A small, largely helical surface that mixes greasy side chains with charged, mostly acidic ones poses a chemical problem: a binder must cover the hydrophobic atoms without leaving charges stranded away from water. Here that surface belongs to a carrier domain-containing protein from Streptomyces, and the binder is a nanobody. All structures and binding outcomes below are computed predictions, and none was measured.

Target sequence: MTTPDPELLAVVRRHLPELTEDTEITEDSPLAELGLDSMRAVDVLFDIEDTFGVSLPDAALRPDTFNSLGGLRAALEQARVSA

Starting nanobody: QVQLAESGGGLVQAGGSLRLSCAASGRTSSINYMGWFRQAPGKERDFVAGITEYSGKIYYADSVKGRFTITRDNYKNTLYLQMDSLKPEDTAVYYCKGIEPISGYFEFGAVWGQGTLVTVSS

A model of the two together, with the target as the first chain:
């Protein structure tokens, strides 16, 4: 069982109001099925920037970024390399 | 299409204040986010402050917390950045950014203003 980064998971959970603490979220969980929509996606991006102290590039504004926690993590790691 | 126009930059002494404005025009109802970024000479563009449309949450970079205040006038479609206790390190071109949806699937476009120069002298 894959265990996601706890800080990133916390960001995602606070923007998905239908989830409970018992809902499992893995790297591959489809975030749209968990309640992520276009408006919440923008909030998640900025919460990531605030939480991790990075500036995400405009290239991260793609559907691949929001498919899963893995997509968000990849965008975060790309921002760290570009910084 | 949405257009962004910054104003309010200029030269100010350290410890002083400036207020930047970003007027949004065009199809402004589609904007999900507005924020301020800055680029100092020889540096990458860095986040300063932002506000999201959905939650209305306000975000500040650590370097400006307690000194800068972002506000938005929804009637005028204008984003403001009140900059107090300015330091020479705040010298940069300040950019306004908007994010809008492009298509039905998590695809967004960034819209940037032309930038306004803020110079803080010691």
């Amino acid at each position: 069982m894959t265990t996601p980064d706890p800080e990133l998971l916390a960001v995602v959970r606070r923007h998905l109001p239908e989830l409970t603490e018992d809902t499992e979220i893995t790297e591959d969980s489809p975030l749209a099925e968990l309640g992520l929509d276009s408006m919440r996606a923008v909030d998640v991006l900025f919460d990531i920037e605030d939480t991790f102290g990075v500036s995400l590039p405009d290239a991260a504004l793609r559907p691949d970024t929001f498919n899963s926690l893995g997509g968000l993590r990849a965008a975060l790691e790309q921002a760290r390399v570009s910084a | 299409q949405v257009q962004l126009a910054e104003s309010g930059g200029g030269l100010v002494q350290a410890g002083g204040s400036l207020r930047l404005s970003c007027a949004a025009s065009g199809r402004t109802s589609s904007i999900n986010y507005m924020g301020w970024f800055r680029q100092a000479p020889g540096k990458e563009r860095d986040f300063v402050a932002g506000i999201t449309e959905y939650s209305g949450k306000i975000y500040y970079a650590d370097s400006v917390k307690g000194r800068f205040t972002i506000t938005r006038d929804n009637y005028k479609n204008t984003l403001y950045l009140q900059m107090d206790s300015l330091k020479p390190e705040d010298t940069a071109v300040y950019y306004c950014k908007g994010i809008e949806p492009i298509s039905g699937y998590f695809e967004f476009g960034a819209v940037w203003g032309q930038g306004t120069l803020v110079t803080v002298s010691s």

Numbering runs sequentially along each chain and follows no antibody scheme. The starting design, which has no reliable modelled pose, is the first running best.

## Variant 1: position 52

Problem. What does T52Y do in the binder's CDR2, where Thr52 has no assignable contacts yet?

Solution. The modelled interface deteriorates. The pose remains uncertain, so contacts cannot explain why.

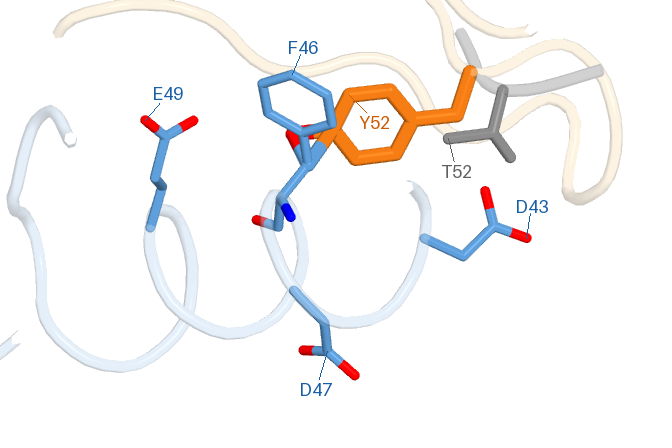
T52Y near target Asp43, Phe46, Asp47 and Glu49, with the old side chain gray, the new one orange and target residues blue. Throughout, dashed lines are the polar contacts of just the one model drawn; the discussion ignores those that don't recur across predictions.

## Variant 2: position 55

Problem. S55A removes a hydroxyl from CDR2, with Ser55's partners still unknown. What follows?

Solution. Predicted affinity is about the same. No dependable pose emerges, and serine stays.

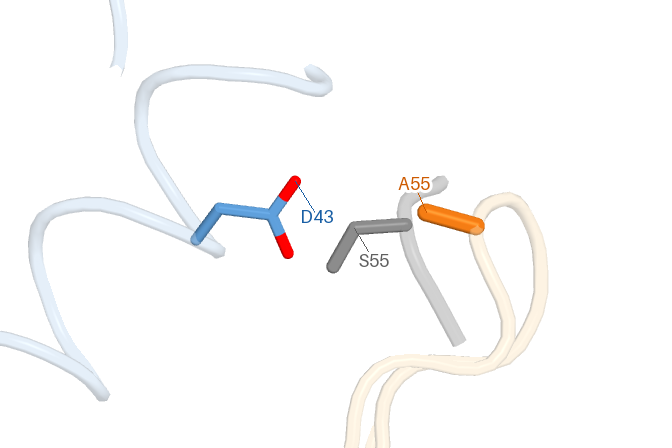
S55A beside target Asp43.

## Variant 3: position 33

Problem. Tyr33 in CDR1 likewise has no established partner. How does Y33F fare?

Solution. The modelled interface improves, and this variant becomes the running best. A credible pose appears, with Phe33 against target Phe46. Removing the hydroxyl probably suits the ring to a hydrophobic setting.

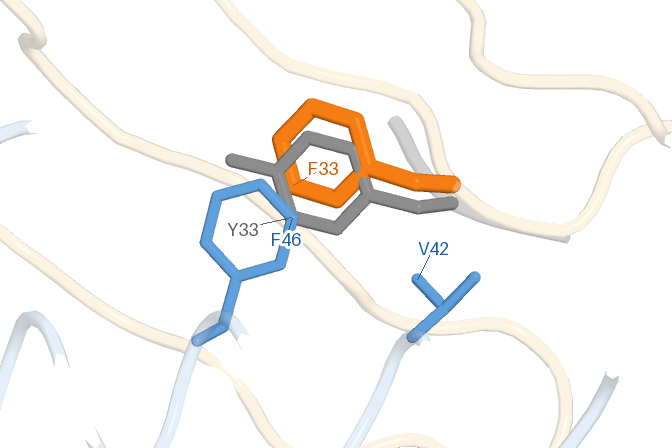
Y33F with target Val42 and Phe46.

## Variant 4: position 58

Problem. Ile58 in CDR2 makes no persistent target contact. What does I58K change?

Solution. It is predicted to be tolerated, without benefit, and is not kept. Lysine finds no partner either, so its charge presumably stays in water.

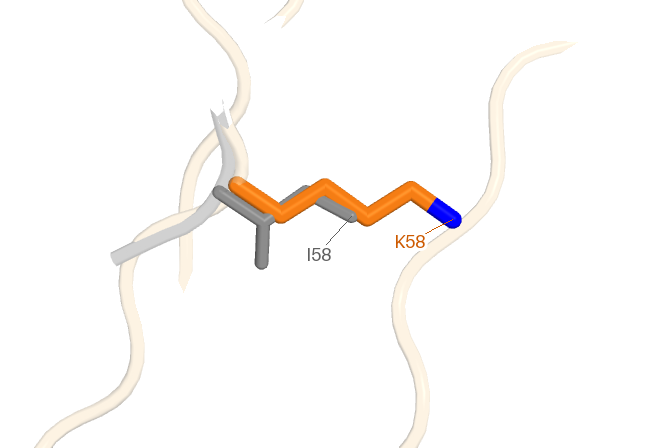
I58K, with no target residue near enough to draw.

## Variant 5: positions 54 and 110

Problem. Tyr54 in CDR2 rests on target Met39, Arg40 and Asp43, and Ala110 in CDR3 touches target Asp58. What happens with Y54K and A110R?

Solution. The pair brings a predicted loss, and the pose becomes unreliable. Lysine might be repelled by Arg40, or arginine might crowd alanine's space; the effects cannot be separated.

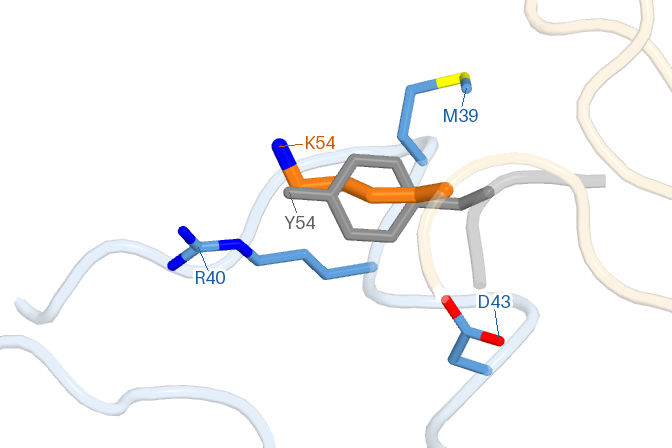
Y54K with target Met39, Arg40 and Asp43.

## Variant 6: positions 54 and 99

Problem. Y54L replaces that same ring, while I99L reshapes a CDR3 side chain touching target Phe46 and Leu61. How does the combination compare?

Solution. The modelled interaction gets far weaker, with no trustworthy pose. Both variants lacking Tyr54 suffer, suggesting that its ring matters, but each carries a second substitution that could be responsible.

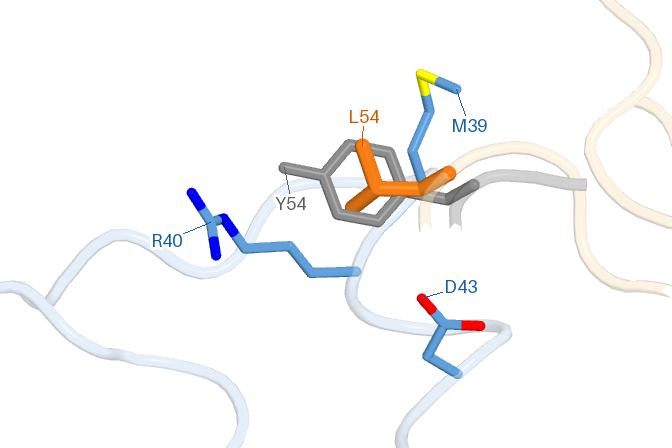
Y54L with target Met39, Arg40 and Asp43.

## Variant 7: position 57

Problem. Lys57 in CDR2 has no lasting target contact. What is the effect of K57R?

Solution. Predicted affinity hardly moves, so lysine stays. Arg57 forms a salt bridge with target Asp47 but approaches the like charge of target Arg14, and binder Phe106 loses contact with target Asn67. These effects may cancel.

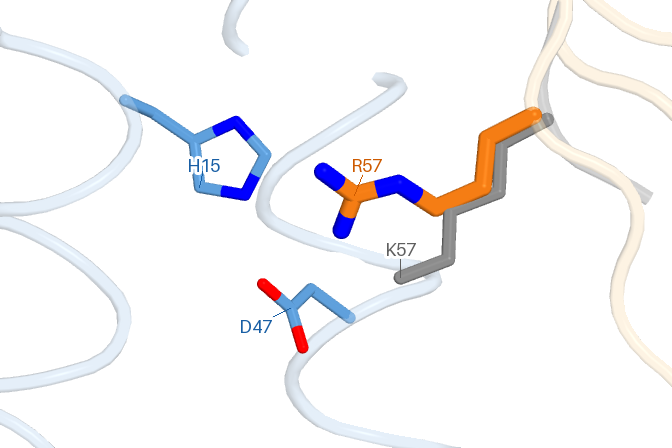
K57R with target His15 and Asp47.

## Variant 8: position 32

Problem. Asn32 in CDR1 lies against target Val42. What does N32L do?

Solution. Predicted affinity rises sharply, and Leu32 joins Phe33 in the running best. Leucine touches target Met39 as well as Val42. It resembles asparagine in shape, so the gain likely comes from replacing a polar amide with hydrocarbon between greasy neighbours.

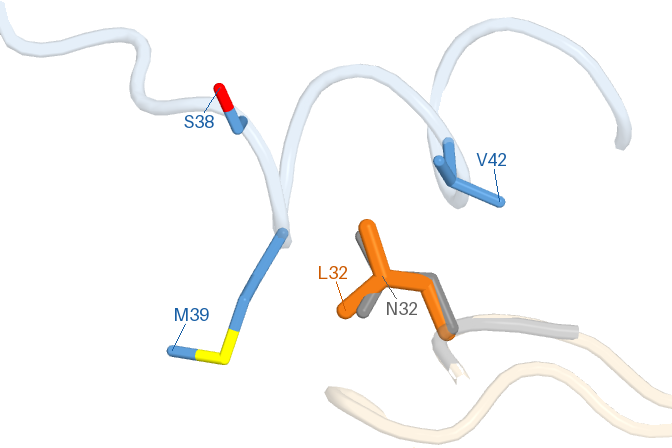
N32L with target Ser38, Met39 and Val42.

## Variant 9: positions 55 and 105

Problem. Binder Ser55 now hydrogen-bonds to target Asp43 through side chain and backbone. Tyr105 in CDR3 touches target Ala32 and hydrogen-bonds to the backbone of Leu36. What do S55L and Y105I do together?

Solution. The modelled interface is essentially unchanged, and neither is kept. Leu55 merely rests against Asp43, which binder Tyr54 stops touching, while Ile105 grazes target Ala32, Leu36, Ser38 and Pro63. The lost hydrogen bonds may be worth little, or one substitution may offset the other.

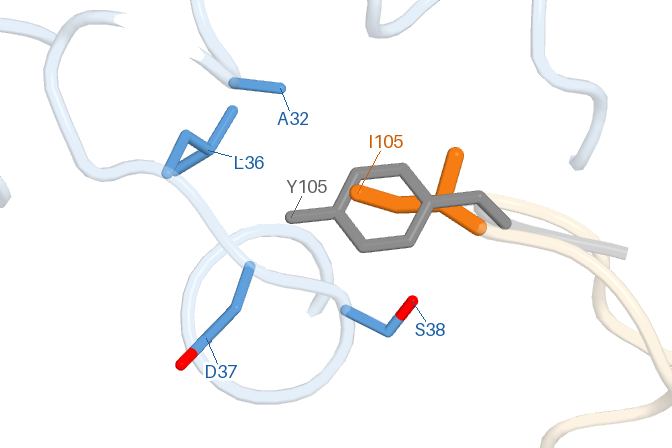
Y105I with target Ala32, Leu36, Asp37 and Ser38.

## Variant 10: position 106

Problem. Phe106 in CDR3 sits among target Ala32, Leu36, Asp37, Ser38, Ala41, Pro63, Phe66 and Asn67, and its backbone hydrogen-bonds to Ser38. What follows from F106E?

Solution. The result is a large predicted loss. Glu106 only brushes Pro63, and binder Tyr105 trades its Ala32 and Leu36 contacts for Ser38. A carboxylate is probably a poor occupant for this largely nonpolar pocket, especially near Asp37.

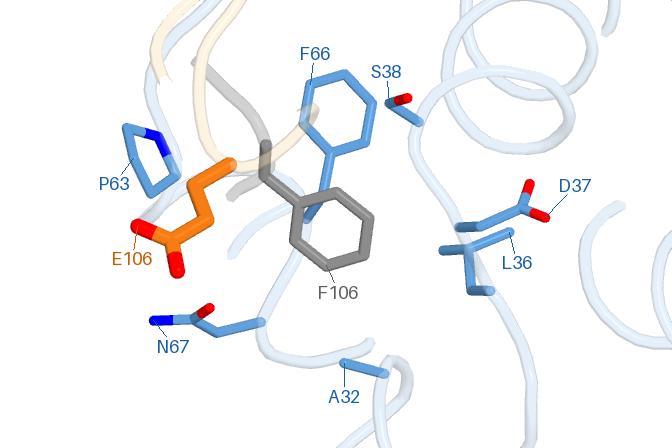
F106E with target Ala32, Leu36, Asp37, Ser38, Pro63, Phe66 and Asn67.

## Variant 11: position 32

Problem. Binder Leu32 contacts target Met39 and Val42. How does its isomer compare, in L32I?

Solution. The modelled interface deteriorates greatly. Ile32 keeps both partners, but other contacts shift. Binder Thr52, Tyr59 and Tyr105 lose their respective contacts with target Phe46, Asp50 and Leu36. Meanwhile binder Phe33 reaches target Val42, binder Phe47 reaches target Phe46, and Tyr59 hydrogen-bonds to target Asp43. Branching at the beta carbon, next to the backbone, may disturb the fit.

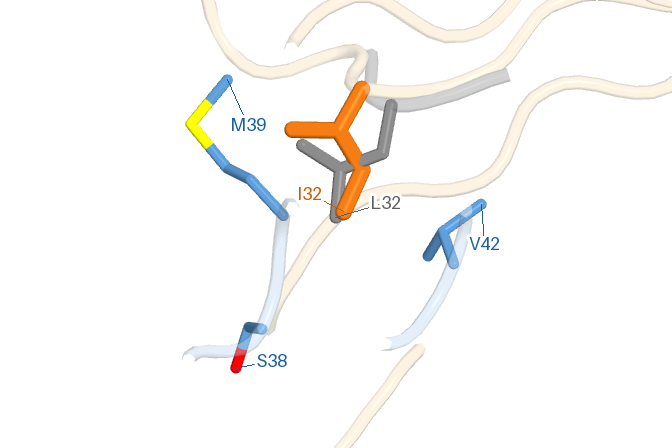
L32I with target Ser38, Met39 and Val42.

## Variant 12: position 32

Problem. L32T puts a smaller, more polar residue where leucine meets target Met39 and Val42. What is the result?

Solution. Predicted affinity falls steeply. Thr32 touches the same residues, so partners alone do not explain it. Threonine shares isoleucine's beta branch, suggesting that this position needs leucine's shape as well as its hydrophobicity.

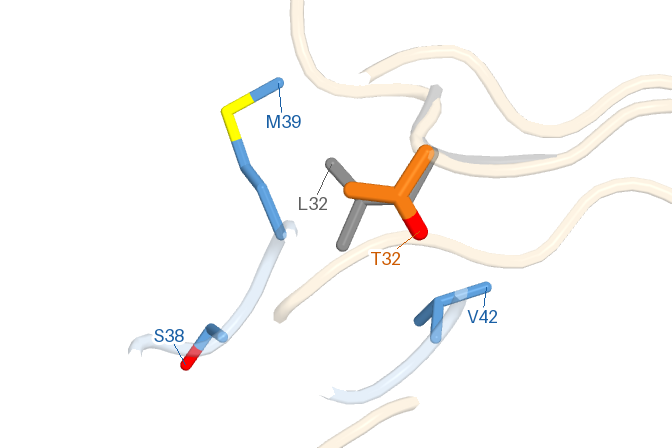
L32T with target Ser38, Met39 and Val42.

## Variant 13: position 33

Problem. Binder Phe33 leans on target Phe46. What does F33R do?

Solution. It is predicted to be severely damaging, and the pose is no longer dependable. With phenylalanine ahead of both tyrosine and arginine, this spot appears to disfavor polar groups.

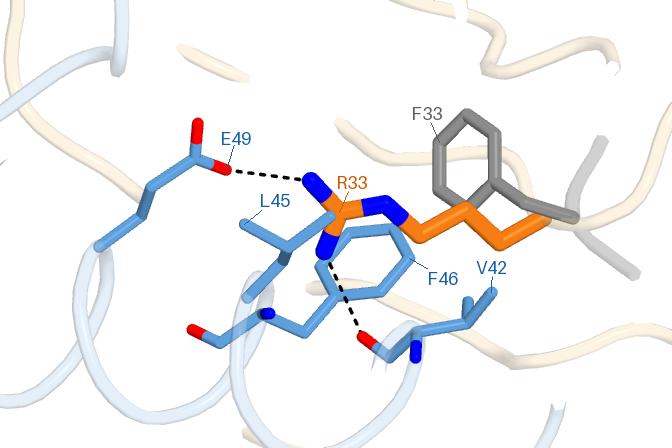
F33R with target Val42, Leu45, Phe46 and Glu49.

## Variant 14: positions 105 and 109

Problem. In CDR3, Tyr105 contacts target Ala32 and the Leu36 backbone, while Gly109 has no regular partner. How do Y105L and G109K fare?

Solution. The modelled interaction gets stronger, and both enter the running best. Leu105 lightly touches target Ala32, Asp37, Ser38 and Pro63, and Lys109 makes no stable contact, so contacts do not explain the gain. Loop shape or long-range attraction to the acidic target might, but neither substitution can be credited alone.

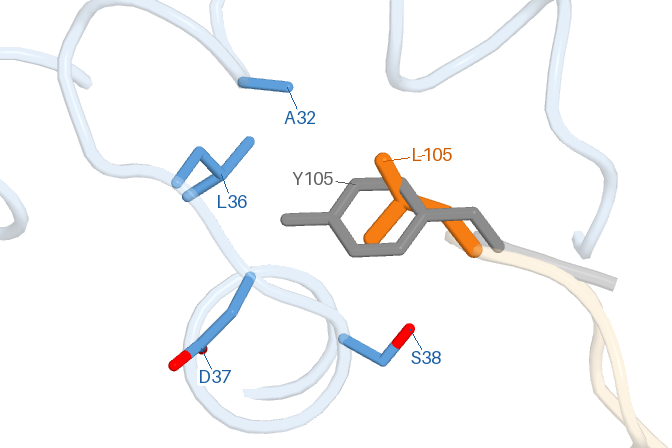
Y105L with target Ala32, Leu36, Asp37 and Ser38.

## Variant 15: position 57

Problem. Binder Lys57 still lacks a steady partner. What does K57R do in the current running best?

Solution. There is no appreciable predicted gain or loss, and lysine remains. Arg57 now forms salt bridges with target Asp47 and Asp50. Such pairs may only repay the cost of shedding water and immobilizing a flexible side chain.

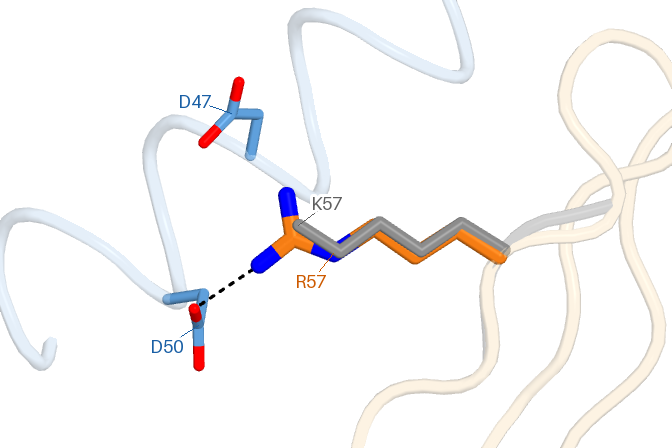
K57R with target Asp47 and Asp50.

## Variant 16: position 29

Problem. Ser29 in CDR1 has no consistent target contact. What happens when S29D adds a negative charge?

Solution. Predicted affinity holds level, and serine stays. Asp29 also makes no contact, and is probably too distant to matter.

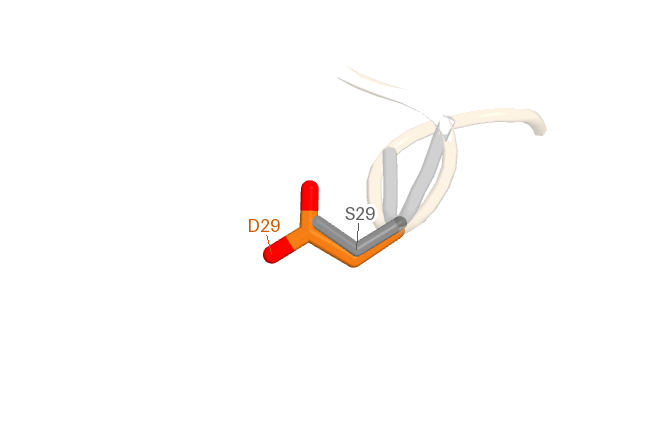
S29D, with no target residue near enough to draw.

## Variant 17: positions 107 and 108

Problem. In CDR3, Glu107 touches target Pro63, and Phe108 nestles against target Ser38, Val42, Leu61 and Phe66. What do E107N and F108K do?

Solution. A large predicted loss follows, leaving no reliable pose. Swapping a ring for a charge among hydrophobic residues is a plausible cause, although E107N may contribute.

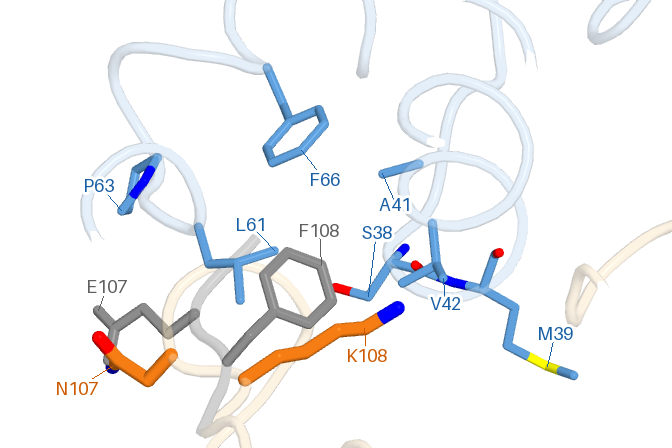
F108K and E107N laid onto the earlier design's pose, with target Ser38, Met39, Ala41, Val42, Leu61, Pro63 and Phe66.

## Variant 18: position 104

Problem. Gly104 in CDR3 just grazes target Ser38. What is the effect of G104N?

Solution. The substitution is predicted to be tolerated but brings no advantage, so it is not kept. Asn104 has no persistent contact and presumably faces solvent.

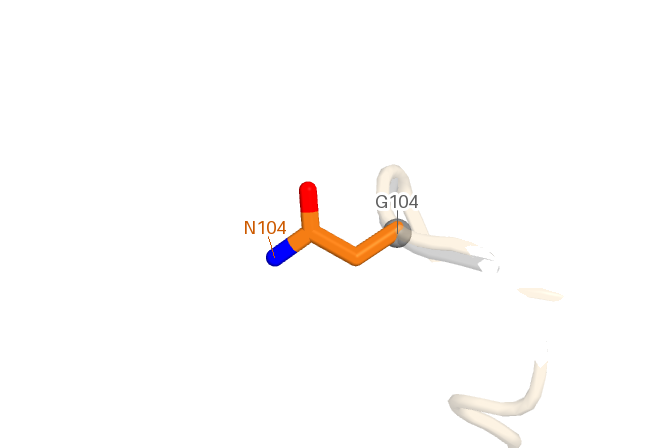
G104N, with no target residue near enough to draw.

## What this target wants

The best design overall is variant 14, carrying N32L, Y33F, Y105L and G109K. Its modelled interface is well defined and greatly improved over the start.

Final nanobody: QVQLAESGGGLVQAGGSLRLSCAASGRTSSILFMGWFRQAPGKERDFVAGITEYSGKIYYADSVKGRFTITRDNYKNTLYLQMDSLKPEDTAVYYCKGIEPISGLFEFKAVWGQGTLVTVSS

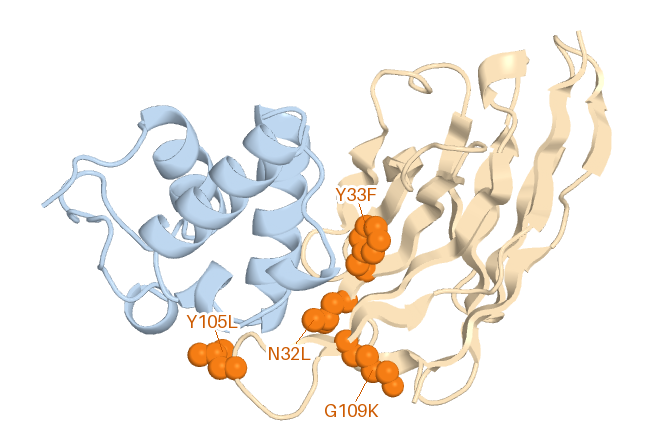
The final complex, with the target pale blue, the binder pale orange and side chains that differ from the start as orange spheres.

The predictions favor closely fitted hydrophobic side chains. In the binder's CDR1, that means leucine at 32 against target Met39 and Val42, and phenylalanine at 33 against target Phe46. In CDR3, they favor Phe106 in the pocket lined by target Leu36, Ala41, Pro63 and Phe66. Binder Phe108 and Ile99 cover target Val42 and Leu61, and binder Tyr54 lies over target Met39 and hydrogen-bonds to Arg40. All three seem worth keeping, though each was changed only alongside another residue. Leu105 and Lys109 are supported only as a pair.

Polar contacts surround this core in the model. Binder Thr52 and Ser55 hydrogen-bond to target Asp43, though Ser55 appears replaceable. Binder Lys97 forms a salt bridge with target Asp58, to which framework Trp112 also hydrogen-bonds; neither binder residue was varied.

The predictions argue against charges at binder positions 33 and 106, and probably 108, against beta branching at 32 and, on the uncertain starting pose, against tyrosine at 52. New salt bridges from position 57 and the substitutions tried at 29, 58 and 104 offer no expected benefit.